# Refining a minibinder against ribosomal protein L29

The target is the 50S ribosomal protein L29 from Chloroflexota.

Target sequence: MVSIELNEEECMTLKYLLENCLADLRMEIIQTDSIDYKTMLKKRKAVLLKLQKSIMTTGEQTERIIE

Starting minibinder, 94 residues: DKEKTFTLTIDLDAGEGDAEEFLEALEEMVEAGLRGLKKIAREIDEIEEEEEDEDSEELKRLLEILKAKIERAFRIIKRVFKKIVKALEKAAAQ

In silico complex, binder last:
Amino acid sequence: MVSIELNEEECMTLKYLLENCLADLRMEIIQTDSIDYKTMLKKRKAVLLKLQKSIMTTGEQTERIIE
Amino acid sequence: DKEKTFTLTIDLDAGEGDAEEFLEALEEMVEAGLRGLKKIAREIDEIEEEEEDEDSEELKRLLEILKAKIERAFRIIKRVFKKIVKALEKAAAQ
């Protein structure tokens, strides 16, 4: 088990990257004809979903920044 | 209270294959994010060229703010990636 400290910007950025990456993976899995490549993509998706769950359960608070 | 921190816990299952798959997945995610930021920066440059034909000080200022935010996002993505890789290397050393 590995623990990392992220500030608010880093946490929000990681969440955004995960959401975008997972959406792209979902489309790529559907469109890919190669069984080996699709299997690799599904494993990658599972790994990133696990990471997303970790960041969601770690808790987060987005403070509004004065603009 | 300038810096709040969030602790991200990554559960790596047994086997070096799981850690390697995680690192590869992370690397691809980071690369895609950086490509996306570069694309947005190019689009902003194109808008700035179009703005030169129309004198708008307010729009030019907004575009500069957006470019600065893009550059900051670049730095943040690289920093997050480096933190995760470093933590993985520390865990592997044990």

All structures and binding outcomes described here are computer predictions, not measurements. Target residues are always identified as such, and all others belong to the binder.

The binder's first strand pairs with the target's, with Phe6, Leu8 and Ile10 forming backbone hydrogen bonds to target Leu6, Ile4 and Val2. Its first helix sets Phe22, Ala25 and Met29 against a hydrophobic surface that includes target Leu17, Val47, Leu48 and Leu51. Its second helix covers target Thr13 and Ile4 and forms salt bridges with target Glu9 and Glu10. This design is the first lead, and each trial modifies the current lead.

## Trial 1

Lys4Glu + Phe6Val + Leu8Ile seems to leave predicted affinity intact. The strand keeps its backbone pairing, although Val6 trades the ring's broad contacts for target Thr58 and Ile8 loses target Leu51. Position 4 gives up a salt bridge to target Glu63 and brings a like charge near target Glu8. New contacts, including a hydrogen bond from Thr9 to target Ser3, may compensate. The starting design remains the lead.

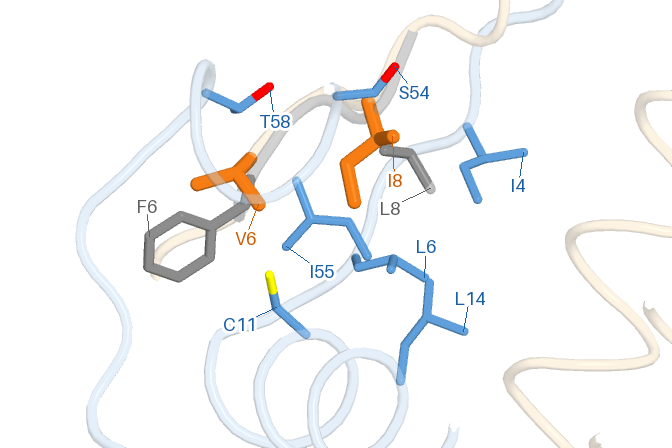
Leu8Ile and Phe6Val near target Ile4, Leu6 and Ile55, with old side chains gray, new ones orange and target residues blue. The close-ups each come from a single predicted structure, whose polar contacts are dashed; only those that persist from model to model count as bonds in the text.

## Trial 2

Asp13Gln + Glu21Met + Glu24Asp + Ile84Gly is evaluated next, and the result is predicted to bind more loosely than the current lead. Neutral side chains at 13 and 21 remove salt bridges to target Lys50 and Lys43, though Met21 still lies against the latter. Gly84 has no side chain to cover target Ile4 and may destabilize its helix. Any of these could contribute, and none is kept.

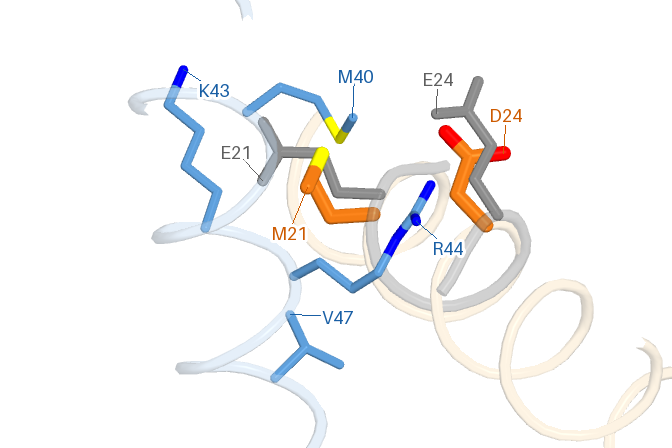
Glu21Met and Glu24Asp beside target Met40, Lys43, Arg44 and Val47.

## Trial 3

Summary for Phe6Asn + Thr9Leu + Ile10Val + Ala87Phe: a predicted setback. Asn6 keeps the backbone pairing but, of the ring's partners, holds only target Cys11, while the shorter Val10 loses target Leu51. Leu9 and Phe87 add contacts with target Ser3 and Val2, respectively, which apparently do not offset the losses. The lead is unchanged.

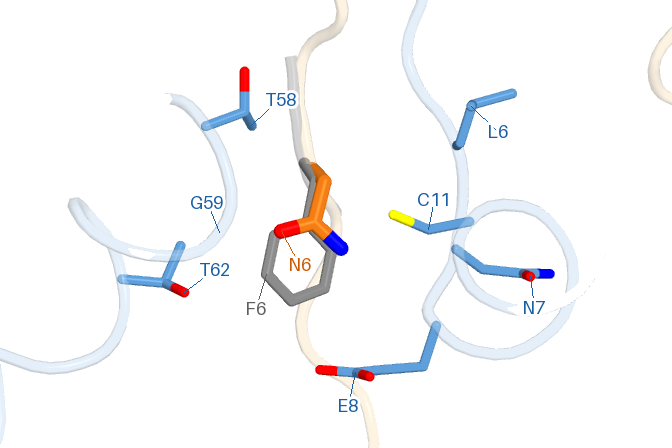
Phe6Asn among target Leu6, Glu8, Cys11 and Thr58.

## Trial 4

The Leu8Asn + Ile10Ala + Glu21Ala + Leu88Ile variant loses predicted affinity. Polar Asn8 and small Ala10 give up the hydrophobic contacts around target Leu51, and the backbone hydrogen bonds at positions 6, 8 and 10 all disappear. This suggests that side-chain packing helps hold the paired strands together. Ala21 also forfeits the salt bridge to target Lys43. The variant is set aside.

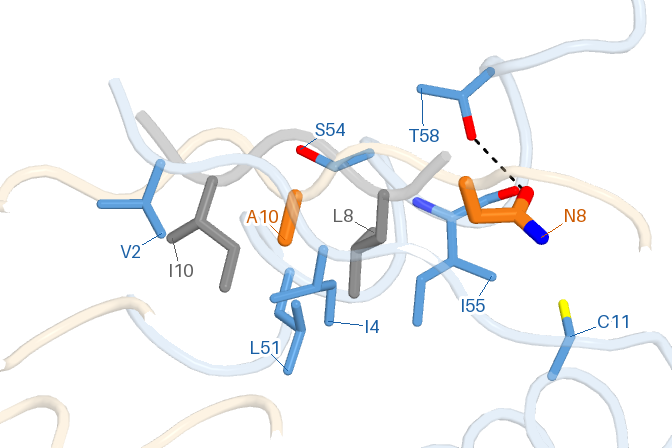
Leu8Asn and Ile10Ala facing target Val2, Ile4, Leu51 and Ile55.

## Trial 5

Lys2Asn + Gly36Arg + Leu66Arg + Ala91Tyr seems to enhance predicted affinity. Near the end of the second helix, the large Tyr91 ring settles against target Val2, which alanine only grazed. Arg36 comes to the edge of target Asn20 and Asp24, where a positive charge may be welcome, and it should favor a helix more than glycine does. Positions 2 and 66 make no lasting target contact. The credit cannot be divided, and all four replacements enter the new lead.

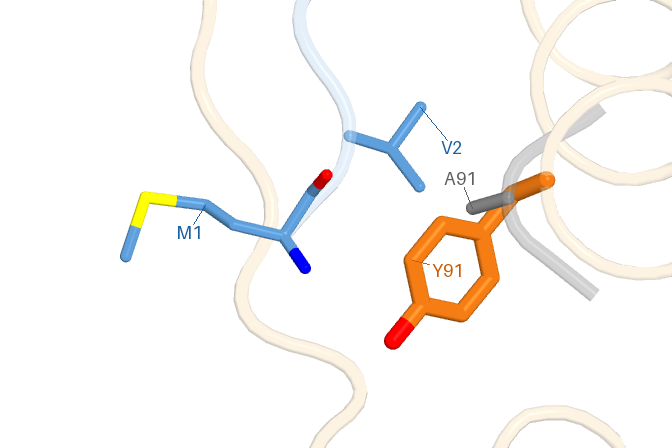
Ala91Tyr beside target Met1 and Val2.

## Trial 6

With Glu3Gly + Phe6Thr + Ile10Val + Phe22Met, the binder is predicted to hold the target about as tightly as the current lead. Gly3 drops a hydrogen bond to target Asn7, and Met22 keeps target Val47 but loses Leu51. Thr6 and Val10, both branched residues suited to strands, preserve the pairing, and Val10 still reaches target Leu51. A new salt bridge from Asp18 to target Lys50 may help balance the losses. The lead stands.

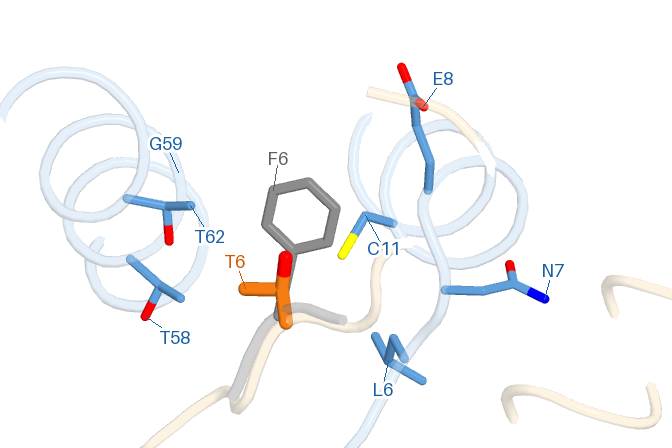
Phe6Thr near target Leu6, Cys11, Thr58 and Thr62.

## Trial 7

Summary for Phe6Val + Glu24Asp + Ile84Val: a setback in predicted binding. Val6 retains its backbone pairing and target Thr58 but sheds the ring's other contacts. Val84 still meets target Ile4, and position 24 stays marginal to target Arg44. Since Phe6Val was tolerated in trial 1, the weaker helix preference of aspartate and valine may also matter. Nothing is carried forward.

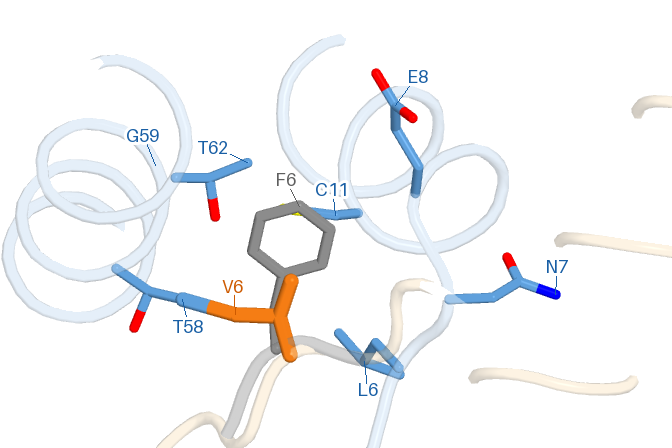
Phe6Val near target Leu6, Glu8, Cys11 and Thr58.

## Trial 8

The Ile10Lys + Phe22Gln + Arg36Leu variant loses a great deal of predicted affinity. Ile10 and Phe22 both rested against target Leu51, and their charged and polar successors abandon it. Backbone pairing fails at positions 10 and 6. Leu36 finds target Tyr16 and Leu17, but that apparently cannot make up for a disrupted hydrophobic core. The lead is retained.

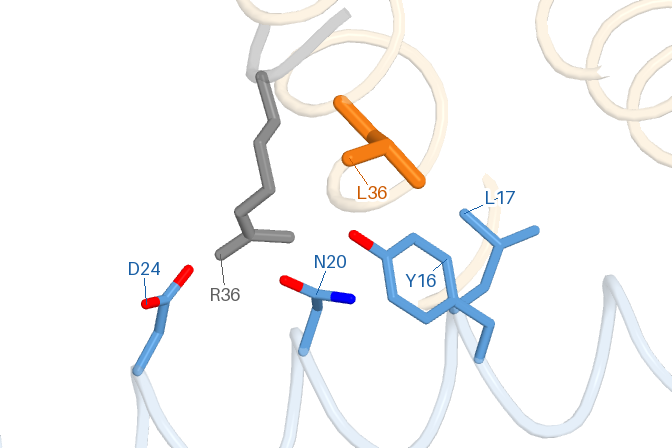
Arg36Leu beside target Tyr16, Leu17, Asn20 and Asp24.

## Trial 9

Phe6Gln + Ile10Val + Asp11Pro + Ile77Ser seems to diminish predicted affinity. The strand stays paired, but Gln6 keeps only target Cys11 among the ring's partners, and Val10 exchanges target Leu51 for Val2. Pro11 gains target Lys50, while small, polar Ser77 only skims target Thr13 and Leu17, which isoleucine covered. Thinner packing on both strand and helix is a plausible cause, and the variant is dropped.

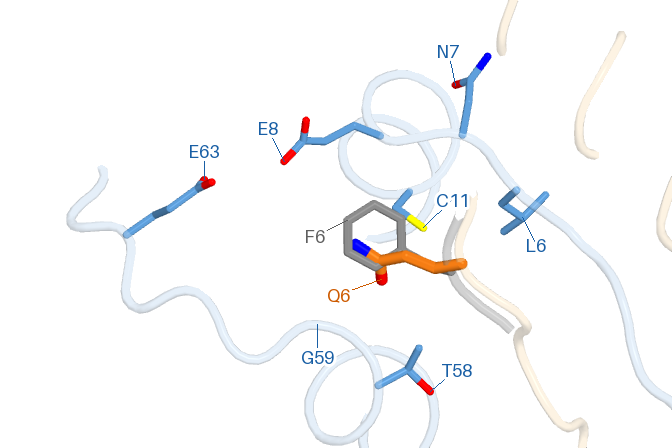
Phe6Gln among target Leu6, Glu8, Cys11 and Thr58.

## Trial 10

Under evaluation is Thr9Gly + Ile10His + Ala25Leu + Arg36Gln, which is predicted to bind far more loosely than the current lead. No reliable bound arrangement emerges, so the new contacts cannot be read. In principle, glycine loosens a strand, histidine poorly matches target Leu51, and leucine could crowd the space alanine occupied against target Arg44 and Leu48. The lead does not change.

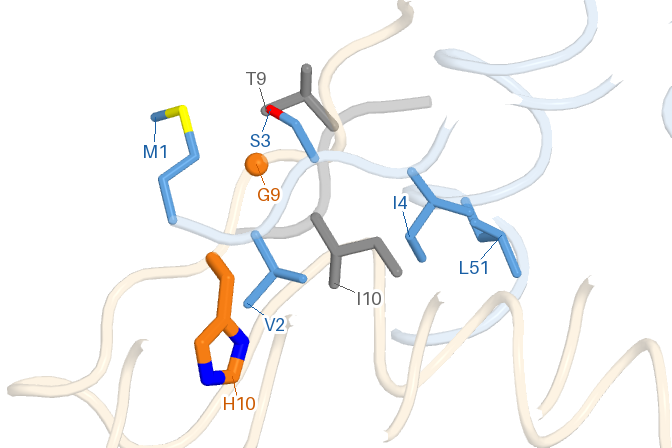
Ile10His and Thr9Gly laid onto the earlier design's pose, near target Met1, Val2, Ser3, Ile4 and Leu51.

## Trial 11

Summary for Glu3Ile + Glu28Gln + Ile84Pro: a large predicted setback. Ile3 loses the hydrogen bond to target Asn7, while Gln28 gains one to target Arg44. Pro84 still touches target Ile4, but proline lacks the backbone hydrogen a helix needs. Distortion of the second helix would fit the loss of Ile76's contact with target Glu9 and Ile77's with target Leu17. None of the three is adopted.

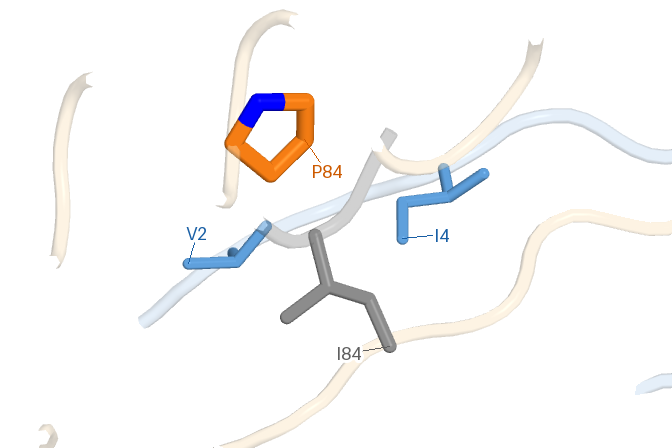
Ile84Pro beside target Val2 and Ile4, with the old binder laid onto the new pose.

## Trial 12

The Phe22Glu + Glu28Ala + Ile76Val variant loses affinity in the prediction. Glu22 lets go of target Leu51 and places a charge against hydrophobic target Val47, probably at a cost. Ala28 still touches target Arg44 but no longer complements its charge. Val76 preserves the contacts with target Glu9, Glu10 and Thr13, making it the least likely cause. The current lead stays.

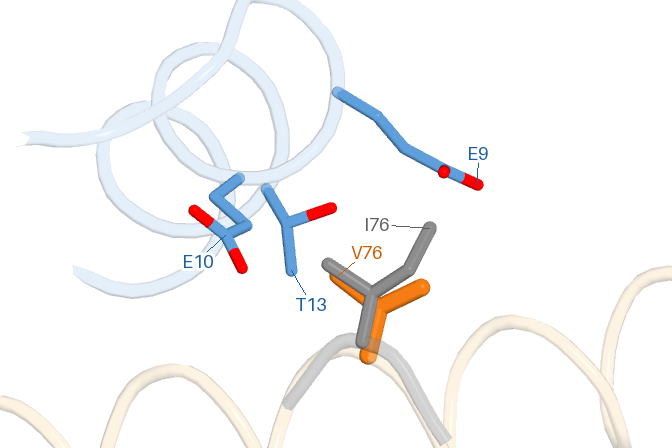
Ile76Val against target Glu9, Glu10 and Thr13.

## Trial 13

Glu3Val + Ile77Thr + Leu88Lys seems to reduce predicted affinity. Like serine before it, Thr77 only brushes target Thr13 and Leu17, suggesting that this site prefers a larger hydrophobic side chain. Val3 loses target Asn7, Lys88 leaves target Val2, and nearby Ile84 slips off target Ile4. New salt bridges to target Arg44 and Glu9 do not rescue the variant, which is discarded.

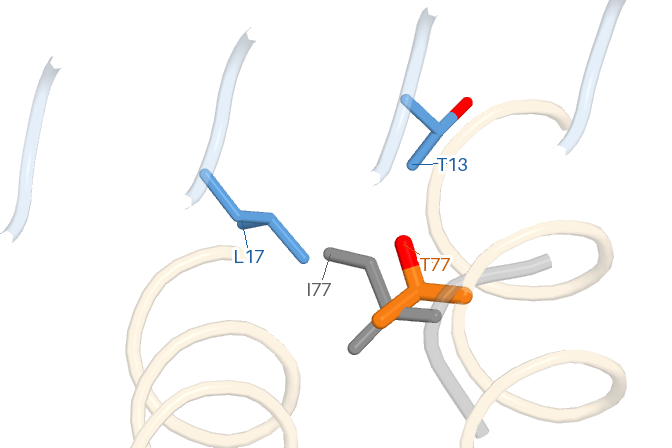
Ile77Thr beside target Thr13 and Leu17.

## Trial 14

Thr9Asn + Ala73Val + Ile76Val gives a binder predicted to be tighter than the current lead. Asn9 keeps threonine's contact with target Met1 and adds hydrogen bonds to target Ser3 and, through the backbone, target Ser54. Its amide seems well matched to this polar side of the strand. Val73 just reaches target Thr13, and Val76 keeps isoleucine's partners. Asn9 offers the most visible explanation, but it is not tested alone, and all three pass into the new lead.

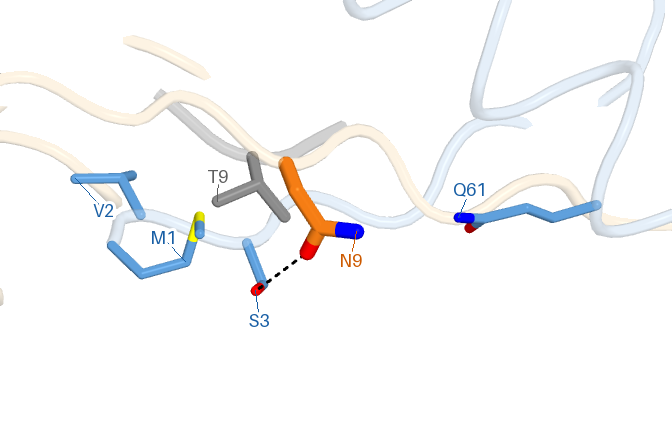
Thr9Asn near target Met1, Val2, Ser3 and Gln61.

## Trial 15

Summary for Thr5Ile + Leu8Ile + Ile10Val: a neutral change in predicted affinity. Ile5 gains contact with target Glu5 and Asn7. Ile8 swaps target Leu51 for Thr58, while Val10 keeps target Leu51 and swaps Ile4 for Lys50. With backbone pairing intact, these similar hydrophobic side chains appear simply to redistribute the packing. The lead is kept as it is.

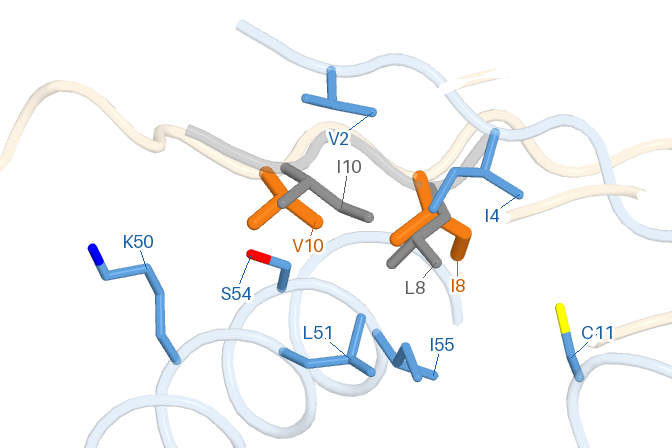
Leu8Ile and Ile10Val facing target Ile4, Lys50, Leu51 and Ile55.

## Trial 16

The Asn9Leu + Arg36Gln + Leu37Ile variant loses much of its predicted affinity. Leu9 still touches target Ser3 but cannot hydrogen-bond to it through its side chain, and Tyr91 loses target Met1. Ile37 withdraws from target Tyr16, whereas Gln36 gains hydrogen bonds to target Tyr16 and Asn20. These modest shifts do not explain so large a drop, and the variant is not kept.

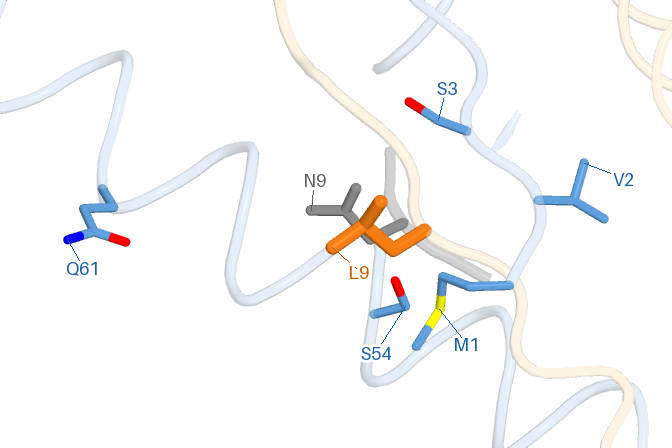
Asn9Leu near target Met1, Val2, Ser3 and Ser54.

## The resulting design

The best design is the lead from trial 14, carrying Lys2Asn + Thr9Asn + Gly36Arg + Leu66Arg + Ala73Val + Ile76Val + Ala91Tyr. It is predicted to bind far better than the start, with a confidently modelled interface.

Final sequence: DNEKTFTLNIDLDAGEGDAEEFLEALEEMVEAGLRRLKKIAREIDEIEEEEEDEDSEELKRLLEIRKAKIERVFRVIKRVFKKIVKALEKYAAQ

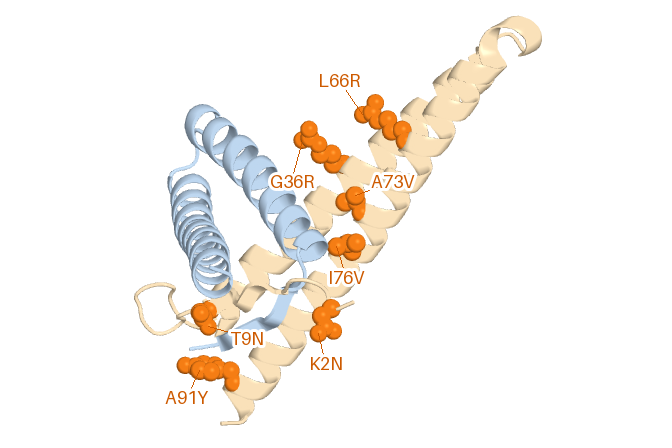
The final complex, with the target pale blue, the binder pale orange and side chains that differ from the start as orange spheres.

## What the target wants

Because replacements always came in groups, preferences at single positions are inferences. The predictions favor a strand paired with target Val2, Ile4 and Leu6, backed by hydrophobic side chains around target Leu51: leucine or isoleucine at 8, isoleucine or sometimes valine at 10, and phenylalanine or methionine at 22. Phenylalanine makes the broadest contacts at 6, although valine and threonine can be tolerated. Asparagine suits position 9, opposite target Ser3.

On the helices, the favored design keeps Ala25 and Met29 against the target's hydrophobic surface, Ile77 on target Leu17, Ile84 on target Ile4, and Tyr91 over target Met1 and Val2. Charges complement the rim, with Glu21 meeting target Lys43 and Arg72, Arg79 and Lys83 meeting target Glu9 and Glu10. Arg36 is worth keeping despite its faint contacts, since every variant that replaced it fared far worse, though always alongside other changes.

The predictions discourage polar or charged side chains at 8, 10, 22 and 77, and glycine or proline at 84. Extra peripheral contacts did not compensate when the strand pairing or the hydrophobic core gave way.